A binder for this site must satisfy the exposed backbone of a β-strand, cover a small nonpolar patch beside it, and accommodate acidic and basic side chains that lie close together. The target is a Micrococcales protein annotated as an arginase/agmatinase/formimionoglutamate hydrolase, possibly one domain of it, and the binder is a 79-residue miniprotein. All structures and effects on binding here are computed estimates, and none has been measured.

Target sequence: MGGISTAGTRDEGRTGAVELTGRLVCGDLDEAAAVRRHLPEHVALTRAEPGCLRFAVEPTEDPLVWTVSELFVDRAAFDTHQARVRSSPWSEATSGVARDYVVESVTPDPTPTGASRGLDDDHHRRTQGAAHG

Starting binder: PPLAQRLRVRLGDREIEFTTTDGLFSPREIERIAALPPAERRAAVARERRKLRRIARRIGLAGSPSQRAYEAFLDLLAQ

Here is the predicted structure of the unmutated complex.
């Protein structure tokens, strides 16, 4: 039913989801203009990557600062994304922009009952992406 | 738990590594500075340090461990 299948629902990779949160911080308005110019394609390409579960880059009231929130299904997906970005026009155009990031390995929310052990049967559910806590 | 982000760059005849688990980081700028001839690296490091300090103040991270770690790494690049 809906969307299922995200294949990643029970893939081994799901236990190593990777979340990046933080800020892009420009040093001046020229860098901010480069961010605004290149961000739409960067977002579209990233959201098209198979292991990307969430990718949001939002402006703030400070014209030099954006918030960043990314979630990838596993470490391999995150590493593949980083490798693509490293050689991208986005990376070149924004090379001087500082990133104030935290990258974390995340796990699904615990179920209240005893889920004891293990994700319950290994096939238990697709409790979706649990967000980090 | 936080994951380490690592960047290895070649500096002269050695390879050095910057590792961080959070905080300010400009990997492409580090790579660009490391690739400059030594004489140009000092000026580039000075400019990046000033920019980093301005950015850190703007977002409330002045004096933070991540700012200090990045500045220590910039010192290595300037050698």
């Amino acid at each position: 039913m809906g969307g299922i299948s995200t294949a990643g629902t029970r893939d081994e990779g799901r236990t190593g989801a990777v979340e990046l949160t933080g800020r892009l911080v420009c040093g001046d308005l020229d860098e901010a203009a480069a961010v605004r110019r290149h961000l739409p394609e960067h977002v579209a390409l990233t959201r098209a990557e198979p292991g990307c579960l969430r990718f949001a880059v939002e402006p703030t009231e400070d014209p030099l600062v954006w918030t960043v929130s990314e979630l990838f299904v596993d470490r391999a997906a995150f590493d593949t994304h980083q490798a693509r970005v490293r050689s991208s026009p986005w990376s070149e155009a924004t090379s001087g922009v500082a990133r104030d990031y935290v990258v974390e390995s995340v796990t699904p929310d615990p179920t209240p009952t005893g889920a004891s052990r293990g994700l319950d049967d290994d096939h238990h559910r697709r409790t979706q992406g649990a967000a980090h806590g | 738990p936080p994951l380490a982000q690592r960047l290895r760059v070649r500096l002269g005849d050695r390879e050095i590594e910057f590792t961080t688990t959070d905080g300010l980081f400009s990997p492409r700028e580090i790579e660009r500075i490391a690739a400059l001839p030594p004489a140009e690296r000092r000026a580039a490091v000075a400019r990046e340090r000033r920019k980093l300090r301005r950015i850190a103040r703007r977002i409330g991270l002045a004096g933070s461990p991540s700012q200090r770690a990045y500045e220590a790494f910039l010192d290595l690049l300037a050698q």

In the starting model, binder P1, L3, G23 and F25 form backbone hydrogen bonds with target S105, V103, Y101 and R99, respectively. The binder's first helix meets target R86, S91 and S95, while its second lies across target R23, V25 and G27. Each variant makes its swaps in the parent, the best binder so far.

## Variant 1: L3F and I55R

The interface after L3F and I55R is predicted to be far less stable. In the parent, loop residue L3 lies along target V103, E104 and S105, and I55 in the second helix covers target V25 and G27. The variant cannot be placed reliably on the target. Either the bulkier ring or a charge on the nonpolar patch could be responsible, and neither swap is kept.

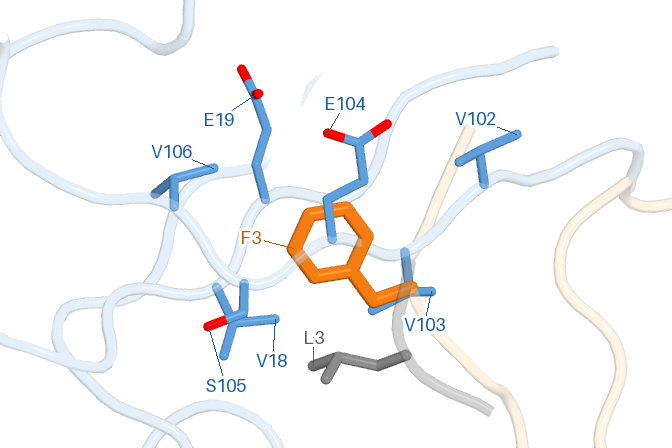
L3F overlaid on the parent's pose near target V103, E104 and S105, with the old side chain gray, the new one orange and target residues blue. Here and below, any dashes link polar atoms that lie close in one sampled model; only those that persist from model to model count as bonds in the text.

## Variant 2: L7W

With L7W, the binder is expected to bind much less tightly. L7, in its first strand, has no persistent target contact, yet the variant loses a defined binding mode. The contacts do not explain this, although the large indole might disturb the binder's own fold. Leucine stays.

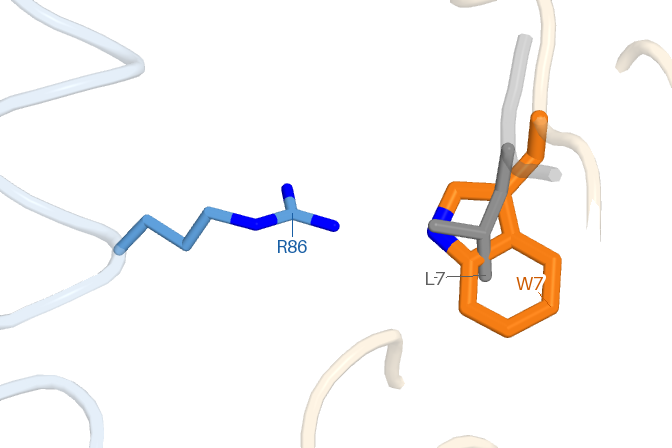
L7W overlaid on the parent's pose, with target R86.

## Variant 3: L61R

The L61R swap is modelled as stabilizing for binding. Leucine at this binder loop position only grazes target R23 and D100, whereas arginine forms a salt bridge with D100. That attraction apparently outweighs the nearby positive charge of R23. This variant becomes the parent.

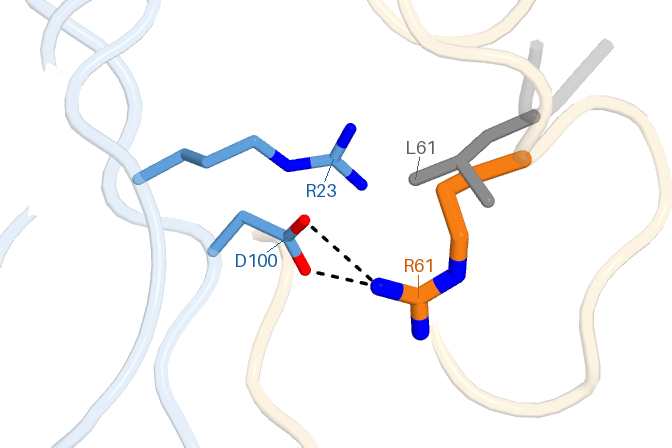
L61R with target R23 and D100.

## Variant 4: V9S and G23K

The predicted effect of V9S with G23K is strongly unfavorable for binding. Binder strand residue V9 has no lasting target contact, while loop residue G23 pairs with the backbone of target Y101. No dependable complex emerges. Lysine may crowd that pairing, or serine may weaken the binder's internal packing. Both swaps are dropped.

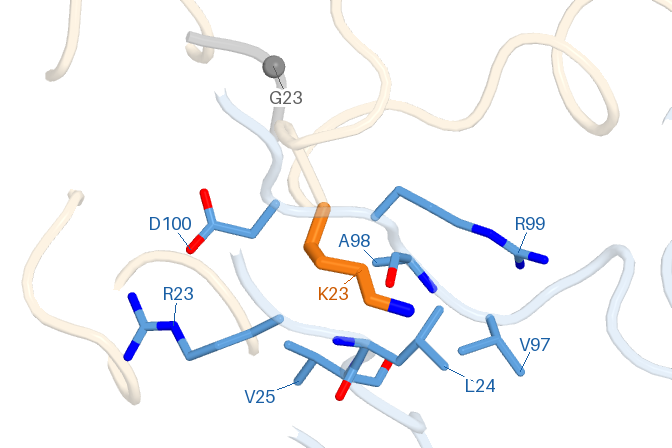
G23K overlaid on the parent's pose, near target R23, V25, R99 and D100.

## Variant 5: E31N

After E31N, the modelled interface is much less stable. Binder E31, in the first helix, pairs with target R86 in the starting design but has no consistent target partner in the current parent. Its contacts therefore do not account for the variant's uncertain placement. The glutamate is retained.

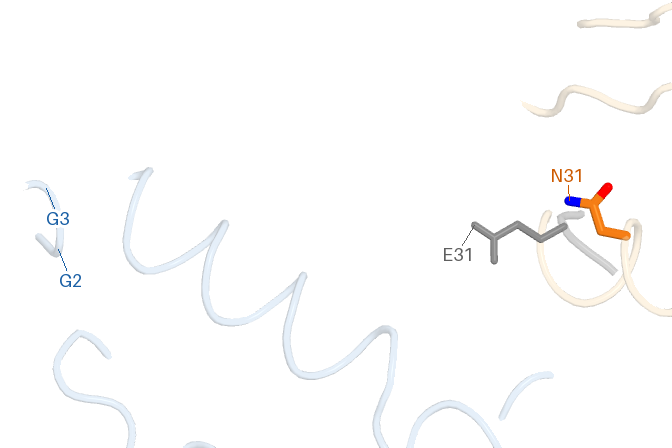
Binder swap E31N with target G2 and G3.

## Variant 6: E29D and I59G

With E29D and I59G, binding is expected to be far weaker. In the parent, first-helix E29 only brushes target S95 and G96, while second-helix I59 rests against target R23, V25 and D100 and hydrogen-bonds to R23 through its backbone. The variant finds no convincing pose. Glycine removes a packing side chain and can loosen a helix, but E29D may also contribute. The parent stands.

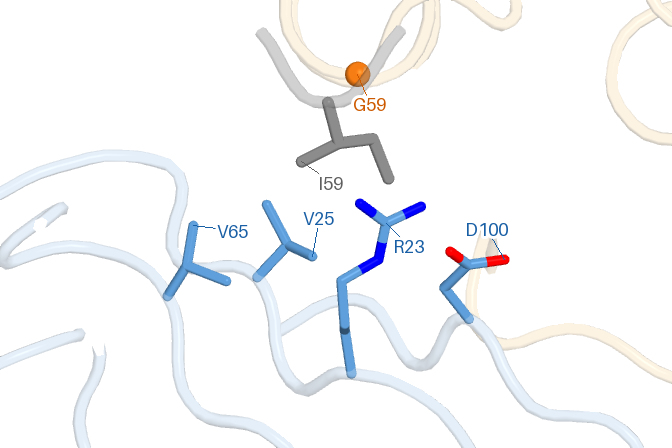
I59G overlaid on the parent's pose, with target R23, V25, V65 and D100.

## Variant 7: P1N

P1N is predicted to be strongly destabilizing for binding. The binder's N-terminal proline makes a backbone hydrogen bond with target S105, and with asparagine the whole complex becomes uncertain. Asparagine could in principle make the same bond, so the cause is unclear. The swap is discarded.

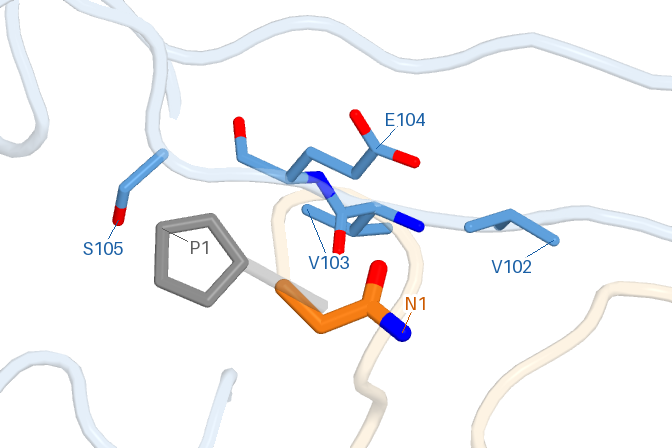
P1N overlaid on the parent's pose, beside target V102 through S105.

## Variant 8: A4R and Q5Y

The computed effect of A4R with Q5Y is highly unfavorable for binding. Binder loop residue A4 skims target S5, T6 and A7, and strand residue Q5 hydrogen-bonds to the backbone of target Y101 while leaning on V103. Neither replacement holds a steady contact.

Elsewhere, binder S26 gains a hydrogen bond to the backbone of target V97, and binder R28 and E31 gain salt bridges with target E92 and R86. These gains may fail to offset the lost glutamine contacts, though the swaps are not tested separately. Neither is carried forward.

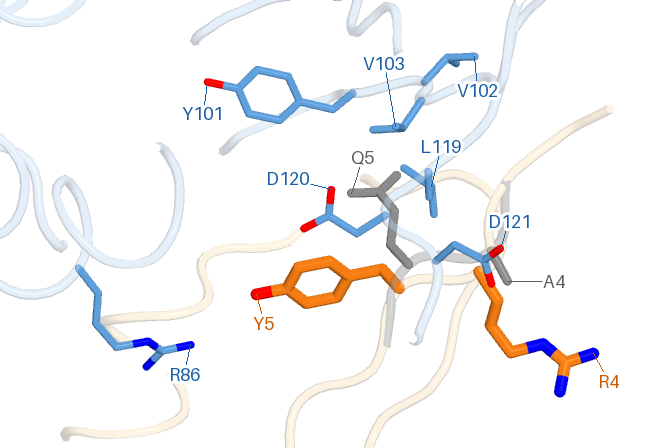
A4R and Q5Y with target R86, Y101, V102 and V103.

## Variant 9: I55Y

The interface after I55Y is predicted to be much less stable. Binder I55 sits against target V25, G27 and A98 in this parent, and the tyrosine variant has no well-defined bound position. These small residues probably suit a compact aliphatic partner better than a long ring with a polar tip. Isoleucine stays.

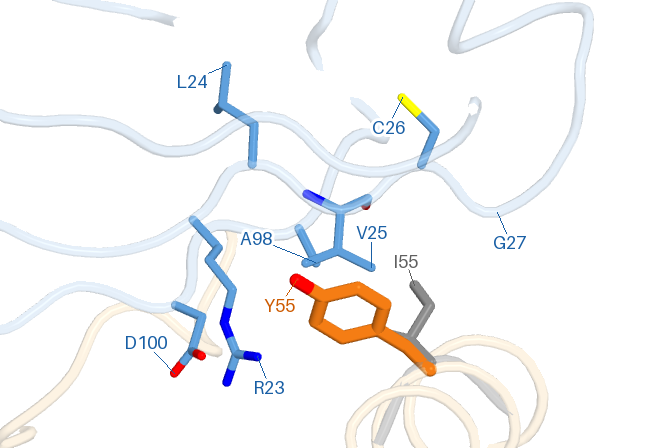
I55Y overlaid on the parent's pose, with target V25, G27 and A98.

## Variant 10: R61Y

With R61Y, the binder is expected to bind far less tightly. Tyrosine cannot reproduce the arginine's salt bridge with target D100, and no reliable complex is modelled. This suggests that the loop benefits from positive charge more than from size. Arginine is kept.

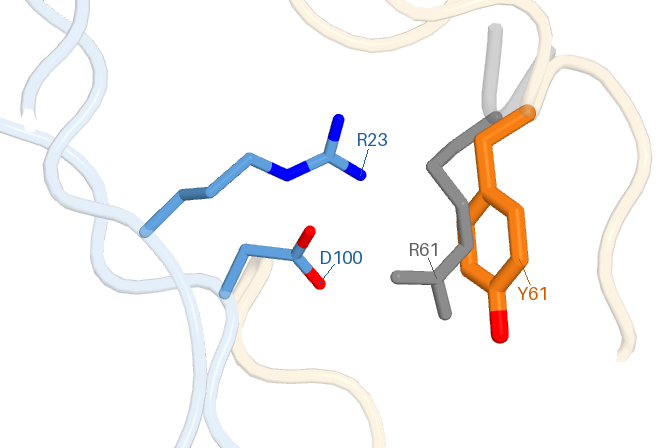
R61Y overlaid on the parent's pose, with target R23 and D100.

## Variant 11: P1Q

P1Q is computed to stabilize binding. Glutamine preserves the backbone hydrogen bond with target S105, and binder S26 gains one to the backbone of target G96. Nothing in the local contacts explains why glutamine helps when the closely related asparagine does so poorly. The new parent carries P1Q and L61R.

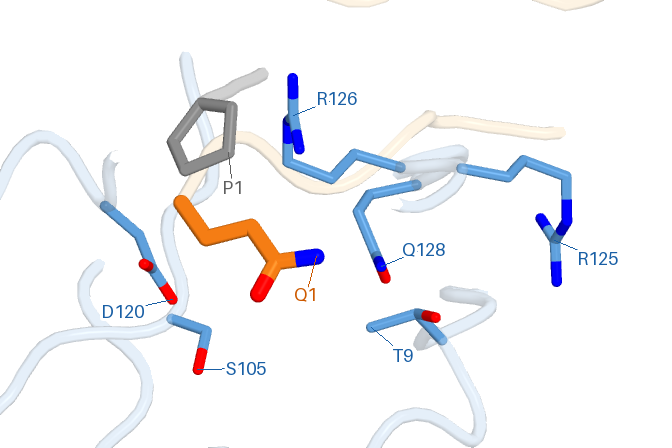
P1Q with target residues including T9, S105 and D120.

## Variant 12: I59Y

The predicted effect of I59Y is strongly unfavorable for binding. Tyrosine still meets target R23 and V25 but exchanges D100 for V65. Binder I55 and R58 lose their packing against target A98 and D62, respectively, and binder S26 loses its bond to target G96. The larger ring plausibly disturbs the seating of the second helix, and the swap is dropped.

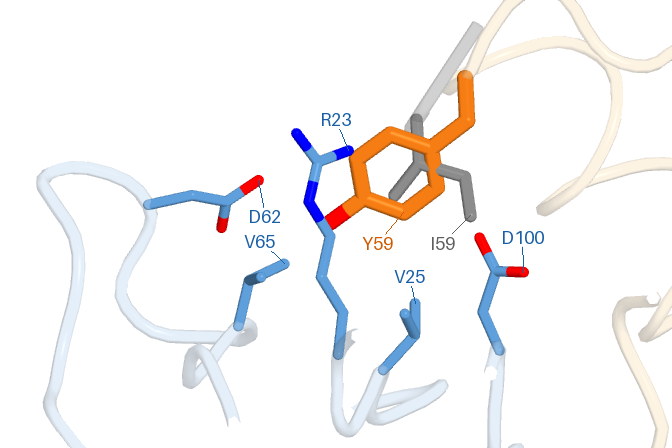
I59Y with target R23, V25, D62, V65 and D100.

## Variant 13: F25K

After F25K, the interface is expected to be far less stable. Binder loop residue F25 touches target I4 and pairs with the backbone of target R99, whereas the lysine variant has no trustworthy pose. The ring may help hold the loop in shape, or a positive charge may be unwelcome near R99. The parent is unchanged.

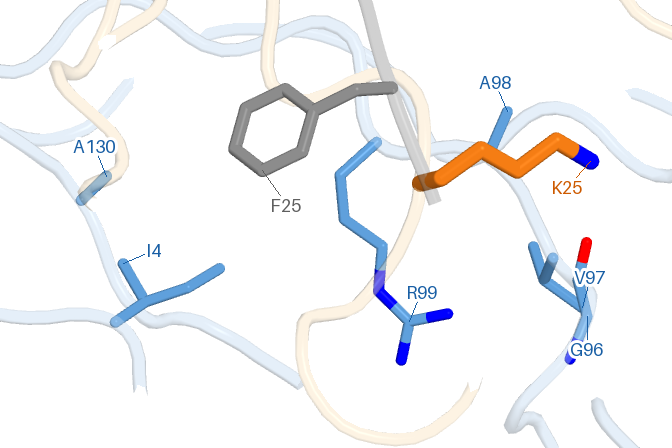
F25K overlaid on the parent's pose, with target I4 and G96 through R99.

## Variant 14: F25Y and R32K

With F25Y and R32K, the binder is expected to bind more tightly. Tyrosine keeps the backbone bond to target R99 but gives up the contact with target I4. In the first helix, R32 has no stable target partner, whereas K32 forms a salt bridge with target E92 and both hydrogen-bonds to and rests against S95.

Binder R28 loses its hydrogen bonds to target R86 and S91, and binder R58 its packing against target D62. The lysine's contacts may more than compensate, but neither swap can be credited alone. Both pass into the new parent.

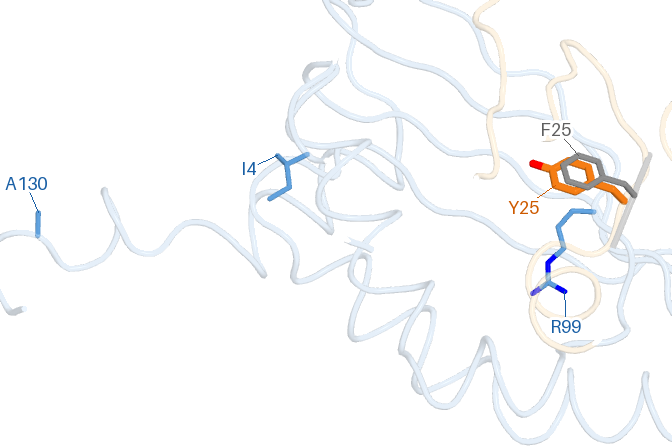
F25Y with target I4, R99 and A130.

## Variant 15: R61L

R61L is modelled as strongly destabilizing for binding. Restoring leucine replaces the salt bridge and packing at target D100 with glancing contact to R23 and D100. The binder shifts: its Q5 loses the bond to target Y101 and its K32 the bridge to target E92, although its R28 regains target S91. The arginine thus appears to help position the whole binder, and it is retained.

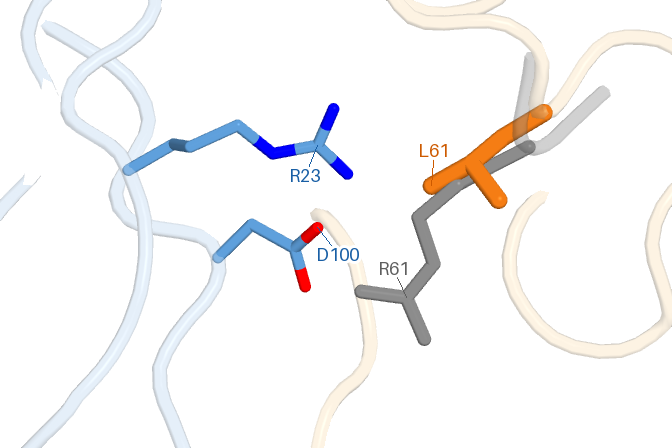
R61L with target R23 and D100.

## Variant 16: K51L

The computed effect of K51L is highly unfavorable for binding. Binder K51, in the second helix, forms a salt bridge with target E31 and a hydrogen bond to the backbone of target G96. A leucine side chain can supply neither, which probably explains why the variant cannot be placed with confidence. Lysine stays.

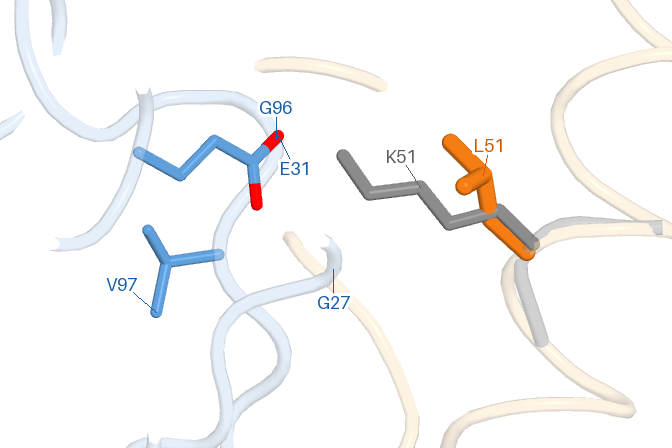
K51L overlaid on the parent's pose, with target G27, E31, G96 and V97.

## The resulting design and the target's preferences

The best design is variant 14, which carries P1Q, F25Y, R32K and L61R. It is predicted to bind far better than the starting design, and its interface is modelled with confidence.

Final binder: QPLAQRLRVRLGDREIEFTTTDGLYSPREIEKIAALPPAERRAAVARERRKLRRIARRIGRAGSPSQRAYEAFLDLLAQ

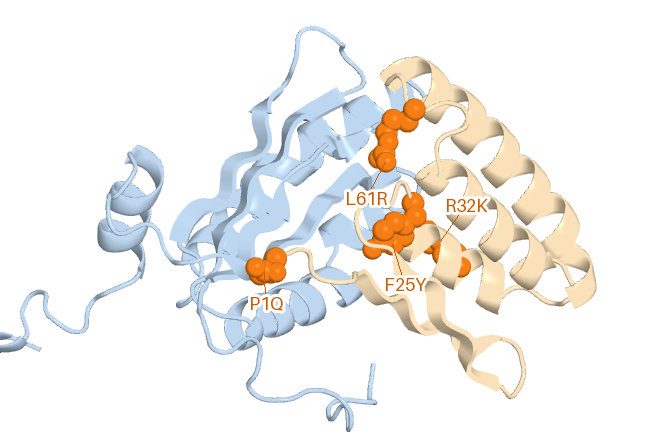
The final complex, with the target pale blue, the binder pale orange and the side chains changed from the start as orange spheres.

The predictions favor a binder whose backbone at positions 1, 3, 23 and 25 pairs with the target strand from R99 to S105, supported by binder Q5. Glutamine is the best residue tried at position 1, and an aromatic ring is preferred to lysine at 25. Over the patch around target V25, they favor compact aliphatic side chains, here isoleucines at binder positions 55 and 59.

Around this core, the models favor basic binder residues facing the target's acids: R61 with D100, K51 with E31, R58 with D62, and R28 and K32 with E92. Single swaps support only the pairs made by R61 and K51. The changes to avoid, by these predictions, are neutral replacements at 51 or 61, tyrosine at 55 or 59, and asparagine at 1. Binder L7 and E31 are also best left alone, even though neither contacts the target steadily in the final model.